# Substitutions in a nanobody directed at human TLR5

The site on human Toll-like receptor 5 (TLR5) posed a problem of mixed chemistry. Its helices and loops placed acidic, basic and hydrophobic groups close together, so a binder had to cover nonpolar surface without leaving buried polar groups unpartnered.

The target sequence was: YKYDAYLCFSSKDFTWVQNALLKHLDTQYSDQNRFNLCFEERDFVPGENRIANIQDAIWNSRKIVCLVSRHFLRDGWCLEAFSYAQGRCLSDLNSALIMVVVGSLSQYQLMKHQSIRGFVQKQQYLRWPEDLQDVGWFLHKLSQQI

The starting nanobody was: EVQLVESGGGLVQPGGSLRLSCAASGFTFSDYAMGWFRQAPGQEREFVALISWSGGSTDYSDSAKGRFTISRDNAKNTVYLQMNSLKPEDTGVYFCAATEYIWDSSGTYDYWGQGTQVTVSS

The two are predicted to dock like this:
Amino acid sequence: YKYDAYLCFSSKDFTWVQNALLKHLDTQYSDQNRFNLCFEERDFVPGENRIANIQDAIWNSRKIVCLVSRHFLRDGWCLEAFSYAQGRCLSDLNSALIMVVVGSLSQYQLMKHQSIRGFVQKQQYLRWPEDLQDVGWFLHKLSQQI
Amino acid sequence: EVQLVESGGGLVQPGGSLRLSCAASGFTFSDYAMGWFRQAPGQEREFVALISWSGGSTDYSDSAKGRFTISRDNAKNTVYLQMNSLKPEDTGVYFCAATEYIWDSSGTYDYWGQGTQVTVSS
């Protein structure tokens, strides 16, 4: 694989993703970080078809990490990427898709969205912590799944 | 229409106390973390305090720790800042802000109030 993980998130979340995740996980942000990550704002080819970039990111990455916020759930591209990544997981038999819930989204609110419903019903997701003191433990747990 | 309306600012002597309030409308208040920021004349806006959407977690700037307490009442759609042991350097305009993100003191906030003036002078 070209990348350890593709981070799929709404562009509205980018500043948060950069500060909370990329600075701690991505090797281009620090040589002490562990993972060669892919994300749209850096790694997509400008002017190319967005669907093609998303599909290439999914197939060239060992893991797909979907950062599911309210912005993600309102973004048709993010939901399509989630559905496409699920199709890859079924063909690969390995769980390559990691779902991370961000914000105050309840299981009831998440269940309203057909694209993610299977993961939500099985409680197959991580939740970004409400307590800042737990962020270090969360990043360790996420790193173990990547 | 989203509105954040601060109140409770004023003139106070050093060592005094003020309680700021921020009334929120136009969005589901319990879905948002809330923060307080302040800005002195000629300076950049700085973080003061943050409270998670449930109220279960708080964070403070170094200058606010031990003196200020952030709280919220989700039934009243209101966030508060209790400011004790006020100092002249606490003078500035205080803004409340709302964000969907937990613990982003870097200033990624979706909504901002107009501010309320706090002046601490002898």
């Amino acid at each position: 694989y070209k990348y350890d993980a593709y981070l799929c998130f709404s562009s509205k979340d980018f500043t948060w993703v950069q500060n909370a995740l990329l600075k701690h996980l991505d090797t281009q942000y620090s040589d002490q970080n562990r993972f060669n990550l892919c994300f749209e704002e850096r790694d997509f080819v400008p002017g190319e078809n967005r669907i093609a970039n998303i599909q290439d990111a999914i197939w060239n990455s060992r893991k797909i990490v979907c950062l599911v916020s309210r912005h993600f759930l309102r973004d048709g591209w993010c939901l399509e990427a989630f559905s496409y990544a699920q199709g890859r997981c079924l063909s690969d038999l390995n769980s390559a898709l990691i779902m991370v819930v961000v914000g105050s989204l309840s299981q009831y609110q998440l269940m309203k969205h057909q694209s993610i419903r299977g993961f939500v019903q099985k409680q197959q997701y991580l939740r970004w912590p409400e307590d800042l003191q737990d962020v270090g433990w969360f990043l360790h747990k996420l790193s173990q799944q990547i | 229409e989203v509105q954040l309306v601060e109140s409770g600012g004023g003139l106070v002597q050093p060592g005094g106390s003020l309680r700021l309030s921020c009334a929120a409308s136009g969005f589901t208040f319990s879905d948002y973390a809330m923060g307080w920021f302040r800005q002195a004349p000629g300076q950049e806006r700085e973080f003061v305090a943050l409270i998670s959407w449930s109220g279960g977690s708080t964070d403070y700037s170094d200058s606010a720790k031990g003196r200020f307490t952030i709280s919220r009442d989700n039934a009243k759609n209101t966030v508060y800042l209790q400011m004790n042991s006020l100092k002249p350097e606490d003078t500035g305009v205080y803004f409340c802000a709302a964000t969907e993100y937990i613990w982003d003191s870097s200033g990624t906030y979706d909504y901002w109030g107009q501010g309320t003036q706090v002046t601490v002078s002898s």

All structures and outcomes were computed, with designs ranked by their predicted interfaces and never by experiment. Residues are numbered sequentially along each chain, without an antibody scheme, and belong to the nanobody unless marked as TLR5's.

## Round 1: T99→V/E100→T/W103→Y

In CDR3, T99 had no stable contact, E100 lay against TLR5 R70, and W103 grazed TLR5 L132. The variant ranked about level with the start and was dropped. Y103 settled against TLR5 W16, N19 and A20, hydrogen-bonding to the asparagine, while neither V99 nor T100 engaged the target. Gains and losses may have cancelled.

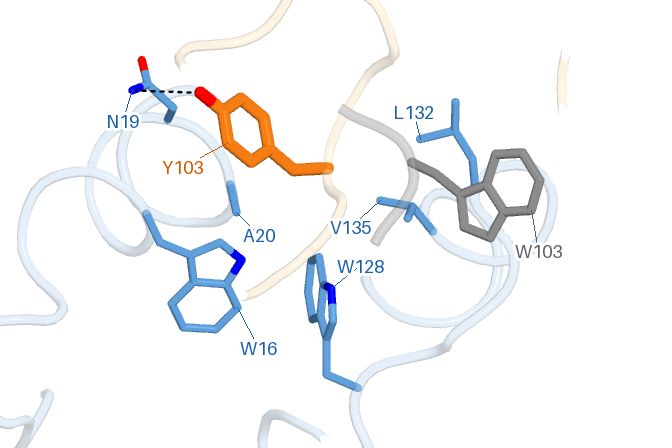
W103→Y near TLR5 W16, N19 and A20, with the old binder overlaid on the new pose, the old side chain gray, the new one orange and target residues blue. Throughout, dashed lines are the polar contacts of just the one model drawn; some don't hold up in repeat predictions, and the text doesn't count them.

## Round 2: S57→R/T99→V/W103→Y

The substitutions at 99 and 103 recurred alongside one at CDR2 S57, which rested on TLR5 D131. This design ranked higher and became the best design so far. R57 formed a salt bridge with that aspartate and touched TLR5 E130, while Y103 again covered TLR5 W16, N19 and A20. L50 also reached TLR5 L132. Charge pairing and added packing may both have helped.

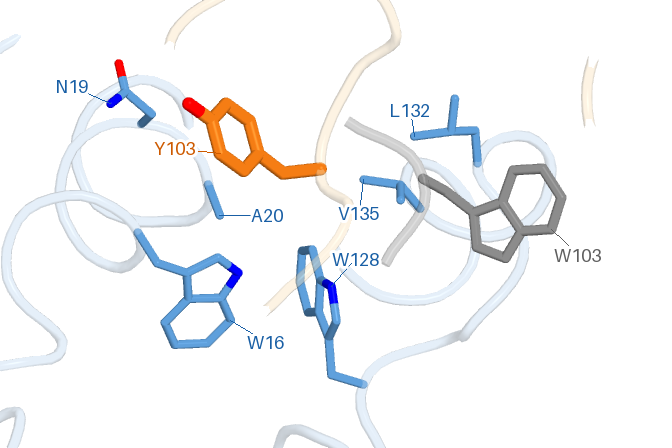
W103→Y beside TLR5 W16, N19, A20 and L132, with the old binder superposed on the new pose.

## Round 3: R57→S/E100→S

R57 had paired with TLR5 D131. E100 had a salt bridge to TLR5 R70 and a hydrogen bond to TLR5 H71, although it lay near the like-charged TLR5 D13. Replacing both gave a lower rank, and the variant was discarded. S57 hydrogen-bonded to TLR5 D131, but S100 found no partner. The lost charge pairs were a plausible cause.

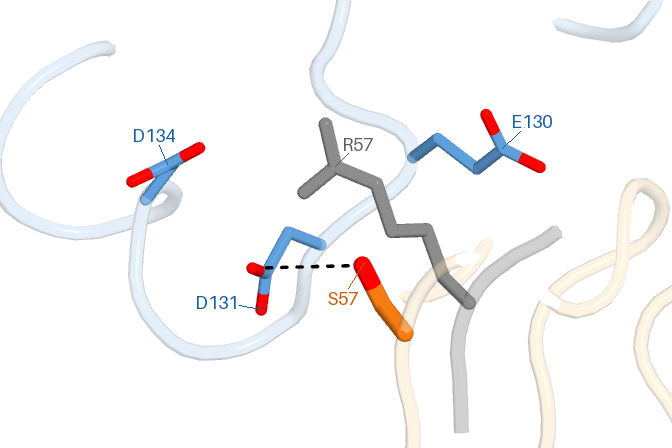
R57→S near TLR5 E130, D131 and D134.

## Round 4: R57→S/Y103→F

R57 again gave up its salt bridge, and Y103, seated on TLR5 W16, N19 and A20, lost its hydroxyl. The result ranked higher and was carried forward. F103 kept the same neighbours, S57 hydrogen-bonded to TLR5 D131, and S54 regained a backbone hydrogen bond with TLR5 E130. Arginine thus appeared dispensable, suggesting that the previous decline owed more to losing E100.

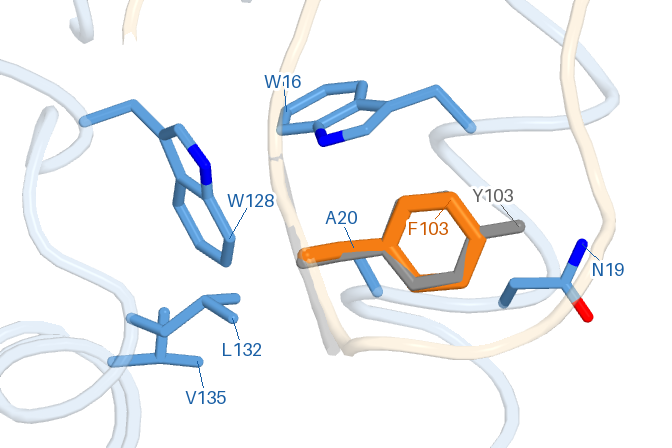
Y103→F beside TLR5 W16, N19 and A20.

## Round 5: I102→R/D104→M

In CDR3, I102 leaned on TLR5 L132 and made a backbone hydrogen bond with TLR5 W128, while D104 only brushed the leucine. The variant ranked far lower and was rejected. It could not be placed reliably on the target, so its contacts were unknown. A long, charged arginine may have suited the nonpolar contact poorly, but the methionine could also have contributed.

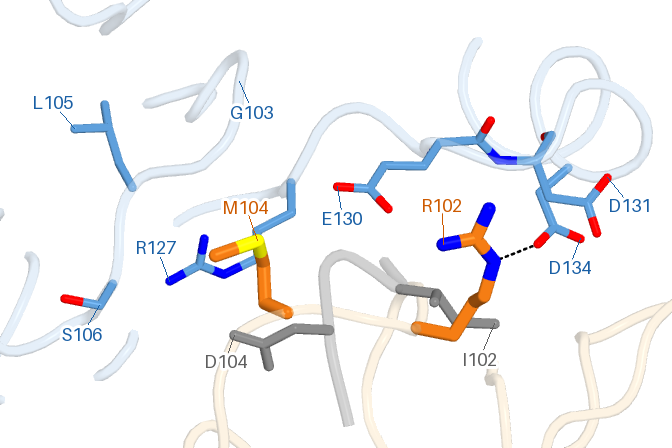
I102→R/D104→M with TLR5 R127, E130 and D131, the old binder overlaid on the new pose.

## Round 6: D31→E/F103→Y

D31 in CDR1 had a salt bridge to TLR5 R70 and a hydrogen bond to TLR5 S104, and F103 covered TLR5 W16, N19 and A20. The pair ranked higher, and both substitutions were kept. E31 held the salt bridge but lost the hydrogen bond, whereas Y103 gained one to TLR5 N19. Either this bond or the longer reach of glutamate could have accounted for the rise.

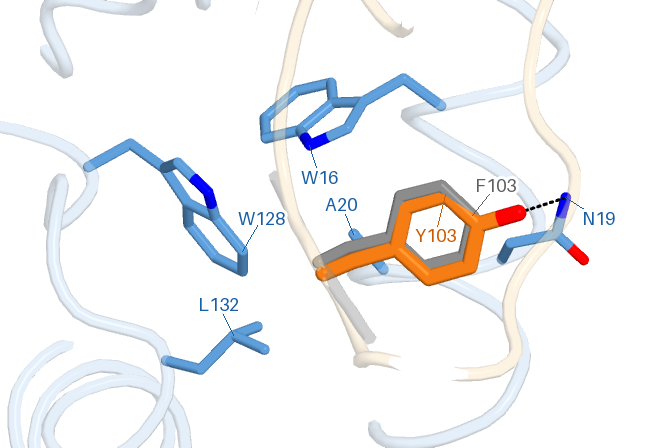
F103→Y near TLR5 W16, N19 and A20.

## Round 7: W53→G/Y101→L

W53 in CDR2 lay across TLR5 S104 and E130. Y101 in CDR3 sat against TLR5 W16, V102 and G103 and hydrogen-bonded to TLR5 D13. Without these rings the design ranked far lower and was set aside. No dependable pose emerged. The loss of broad aromatic surfaces probably mattered, and glycine may have loosened CDR2, although the effects could not be separated.

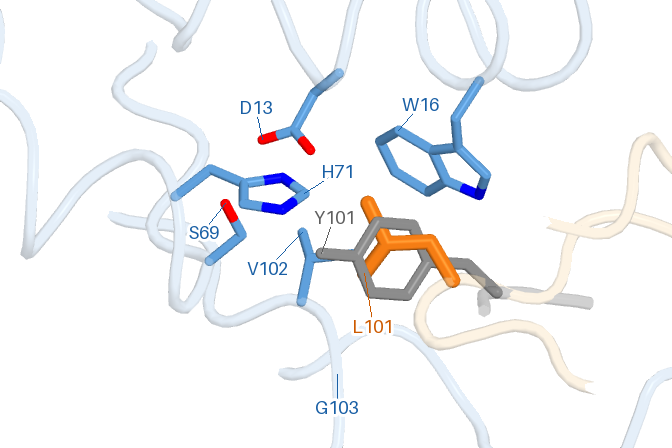
Y101→L among TLR5 D13, W16, V102 and G103.

## Round 8: E31→D/Y101→F

E31, paired with TLR5 R70, reverted to aspartate, and Y101 lost the hydroxyl that could bond to TLR5 D13. Ranking slightly higher, this became the best design so far. D31 traded the salt bridge for a hydrogen bond to TLR5 S104, and F101 extended its packing to TLR5 S69 and H71. A closer fit of the ring may have offset the missing polar contact.

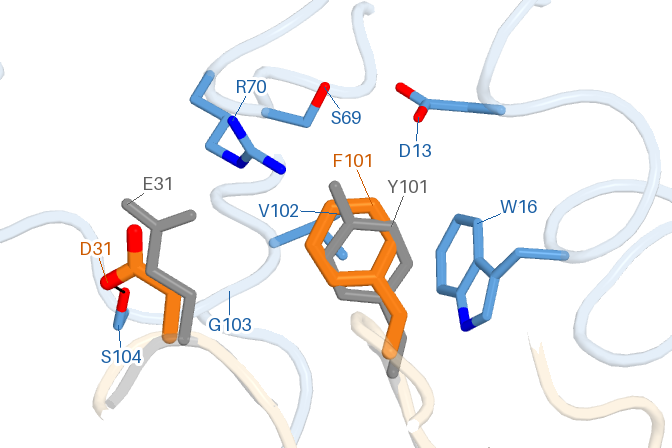
E31→D/Y101→F with TLR5 D13, W16, S69, R70 and S104.

## Round 9: F101→W

F101, surrounded by TLR5 W16, S69, H71, V102 and G103, was the only residue changed. Tryptophan ranked far lower, so phenylalanine stayed. W101 retained only TLR5 W16 and V102 as partners, suggesting that the larger indole could not seat itself in a space that accepted a single ring.

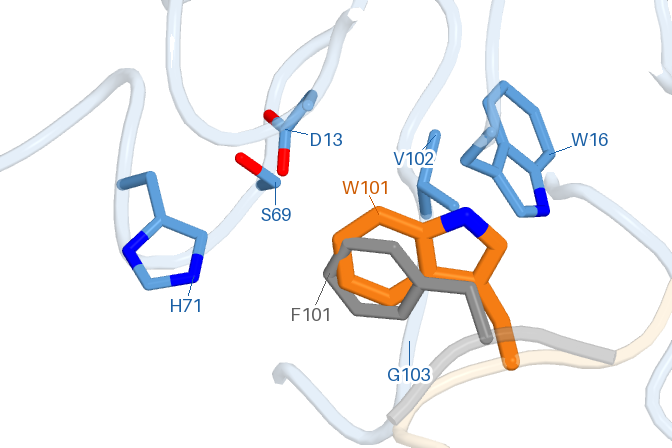
F101→W among TLR5 W16, S69, H71, V102 and G103.

## Round 10: F101→Y/Y103→L

F101, in the same pocket, was replaced together with Y103, which covered TLR5 W16, N19 and A20. This combination ranked far lower and was not retained. Y101 hydrogen-bonded to TLR5 D13 and S69, but L103 lost all contact with TLR5 N19, and E100 parted from TLR5 R70. Because earlier designs had tolerated Y101, the missing ring at 103 was the likelier, though unproven, cause.

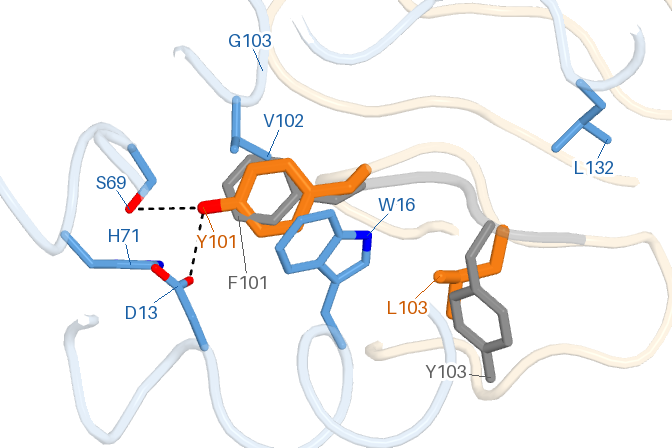
F101→Y/Y103→L with TLR5 D13, W16, S69 and L132.

## Round 11: A33→H/F101→Y

The pocket residue F101 again became tyrosine, now with a substitution at CDR1 A33, which had no lasting contact. The design ranked higher, and both changes went forward. H33 just reached TLR5 E130, and Y101 hydrogen-bonded to the backbone of TLR5 R70. That bond may have helped, but E100 and Y103 lost hydrogen bonds, so the contacts did not fully explain the gain.

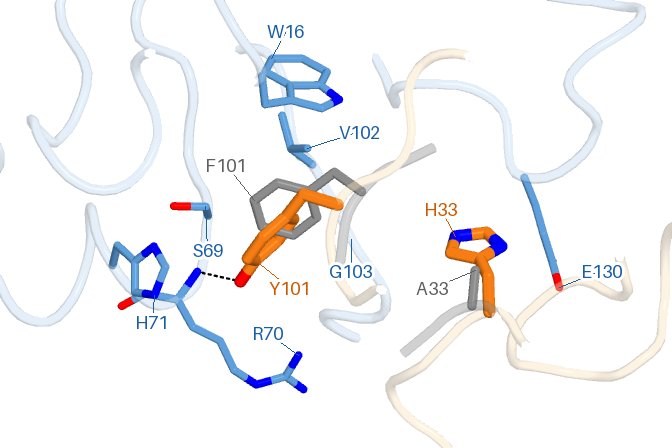
A33→H/F101→Y with TLR5 W16, S69, R70 and E130.

## Round 12: H33→A/I102→T

H33 skimmed TLR5 E130, while I102 touched TLR5 L132 and made backbone hydrogen bonds with TLR5 W16 and W128. The rank was essentially unchanged, and the best design so far stood. T102 preserved the contacts with TLR5 L132 and W128, and A33 made none. Threonine, branched like isoleucine, apparently filled much the same role.

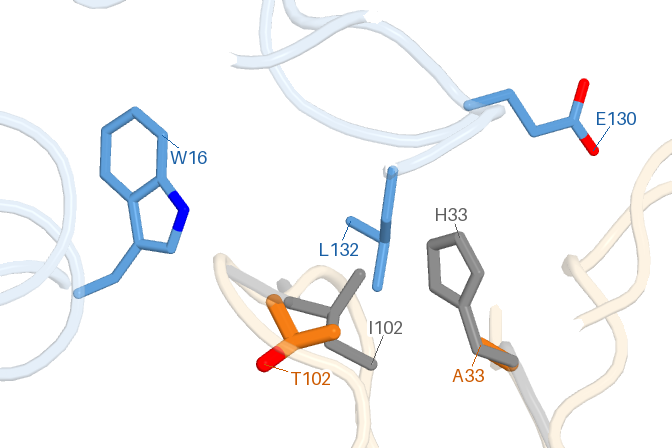
H33→A/I102→T near TLR5 W16, E130 and L132.

## Round 13: I102→L/S106→E

I102, on TLR5 L132, was exchanged along with S106, a CDR3 residue without a steady partner. The variant ranked about the same and was not adopted. L102 still met TLR5 L132 and W128, and E106 stayed free, consistent with a tolerated conservative swap. New contacts from Y103 to TLR5 H24 and W128 brought no evident advantage.

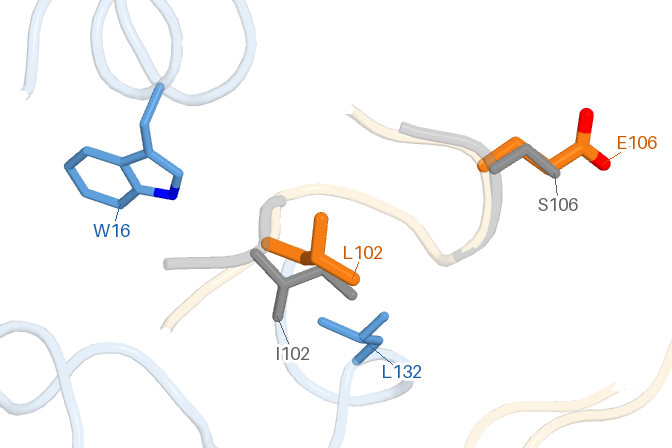
I102→L/S106→E with TLR5 W16 and L132.

## Round 14: H33→A/Y109→F

H33 had only its marginal contact with TLR5 E130, and Y109 in CDR3 had no persistent one. Their replacement ranked lower and was abandoned. Neither new residue engaged the target, although Y101 lost contact with TLR5 S69 and E100 approached the like-charged TLR5 D13. The cause was unclear and perhaps indirect, since H33→A had carried no net cost alongside I102→T.

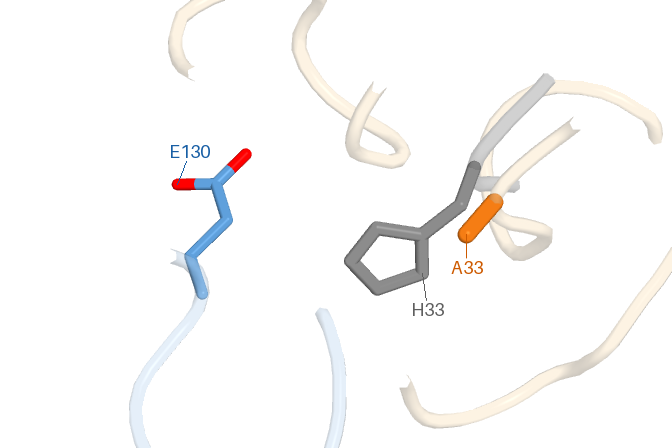
H33→A beside TLR5 E130.

## Round 15: T58→Q

T58 in CDR2 lightly touched TLR5 Q133. Glutamine left the rank about where it was, and threonine was retained. Q58 made no stable contact, as might be expected of a peripheral position.

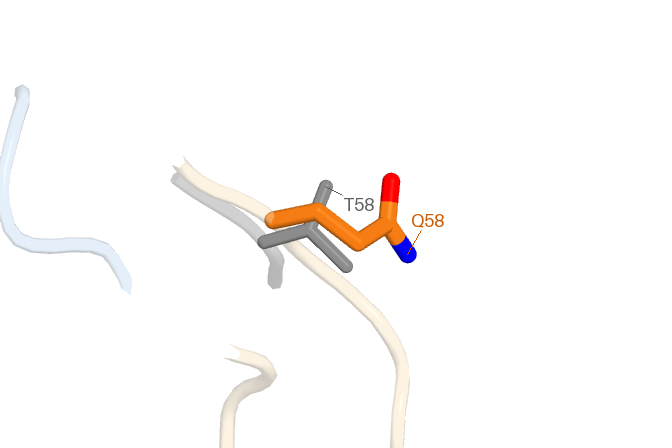
T58→Q, with no target residue near enough to be drawn.

## Round 16: D59→L

D59 in CDR2 had no steady contact in the best design so far. Leucine ranked slightly higher and was kept. L59 made glancing contact with TLR5 L132 and Q133. The small gain may have come from added nonpolar surface, or from removing a negative charge near an acidic target loop.

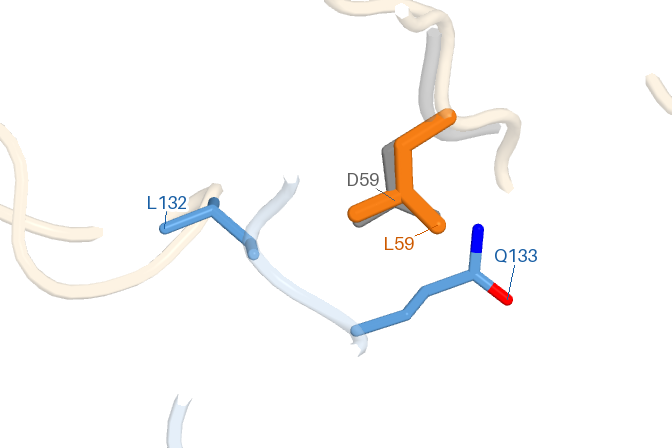
D59→L beside TLR5 L132 and Q133.

## A33→H/D59→L/T99→V/W103→Y and the preferences of the site

The design from round 16 was the best overall, ranking far higher than the start with a confidently predicted interface. Its sequence was: EVQLVESGGGLVQPGGSLRLSCAASGFTFSDYHMGWFRQAPGQEREFVALISWSGGSTLYSDSAKGRFTISRDNAKNTVYLQMNSLKPEDTGVYFCAAVEYIYDSSGTYDYWGQGTQVTVSS

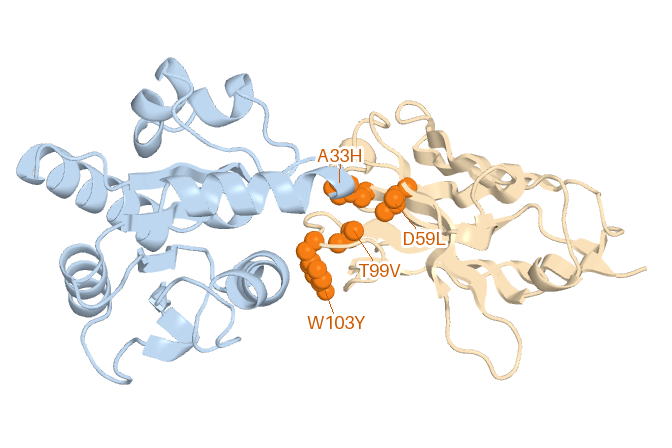
The final complex, with TLR5 pale blue, the nanobody pale orange and the side chains that differ from the start shown as orange spheres.

The predictions favored an interface carried by CDR3 positions 101 to 103. Tyrosine or phenylalanine suited both 101, against TLR5 W16, V102 and G103, and 103, against TLR5 W16, N19 and A20. Between them, position 102 accepted isoleucine, leucine or threonine beside TLR5 L132. Around this core, the highest-ranked design placed acidic side chains at 31 and 100 next to TLR5 R70, W53 across TLR5 S104 and E130, and small polar serines at 52, 54 and 57 along TLR5 E130 and D131. Leucine at 59 added a little, whereas the contributions of H33 and V99 were never isolated.

The predictions most clearly disfavored tryptophan at 101. On the evidence of paired substitutions, they also argued against leucine at 101 or 103, glycine at 53, arginine at 102 with methionine at 104, and serine in place of the acid at 100.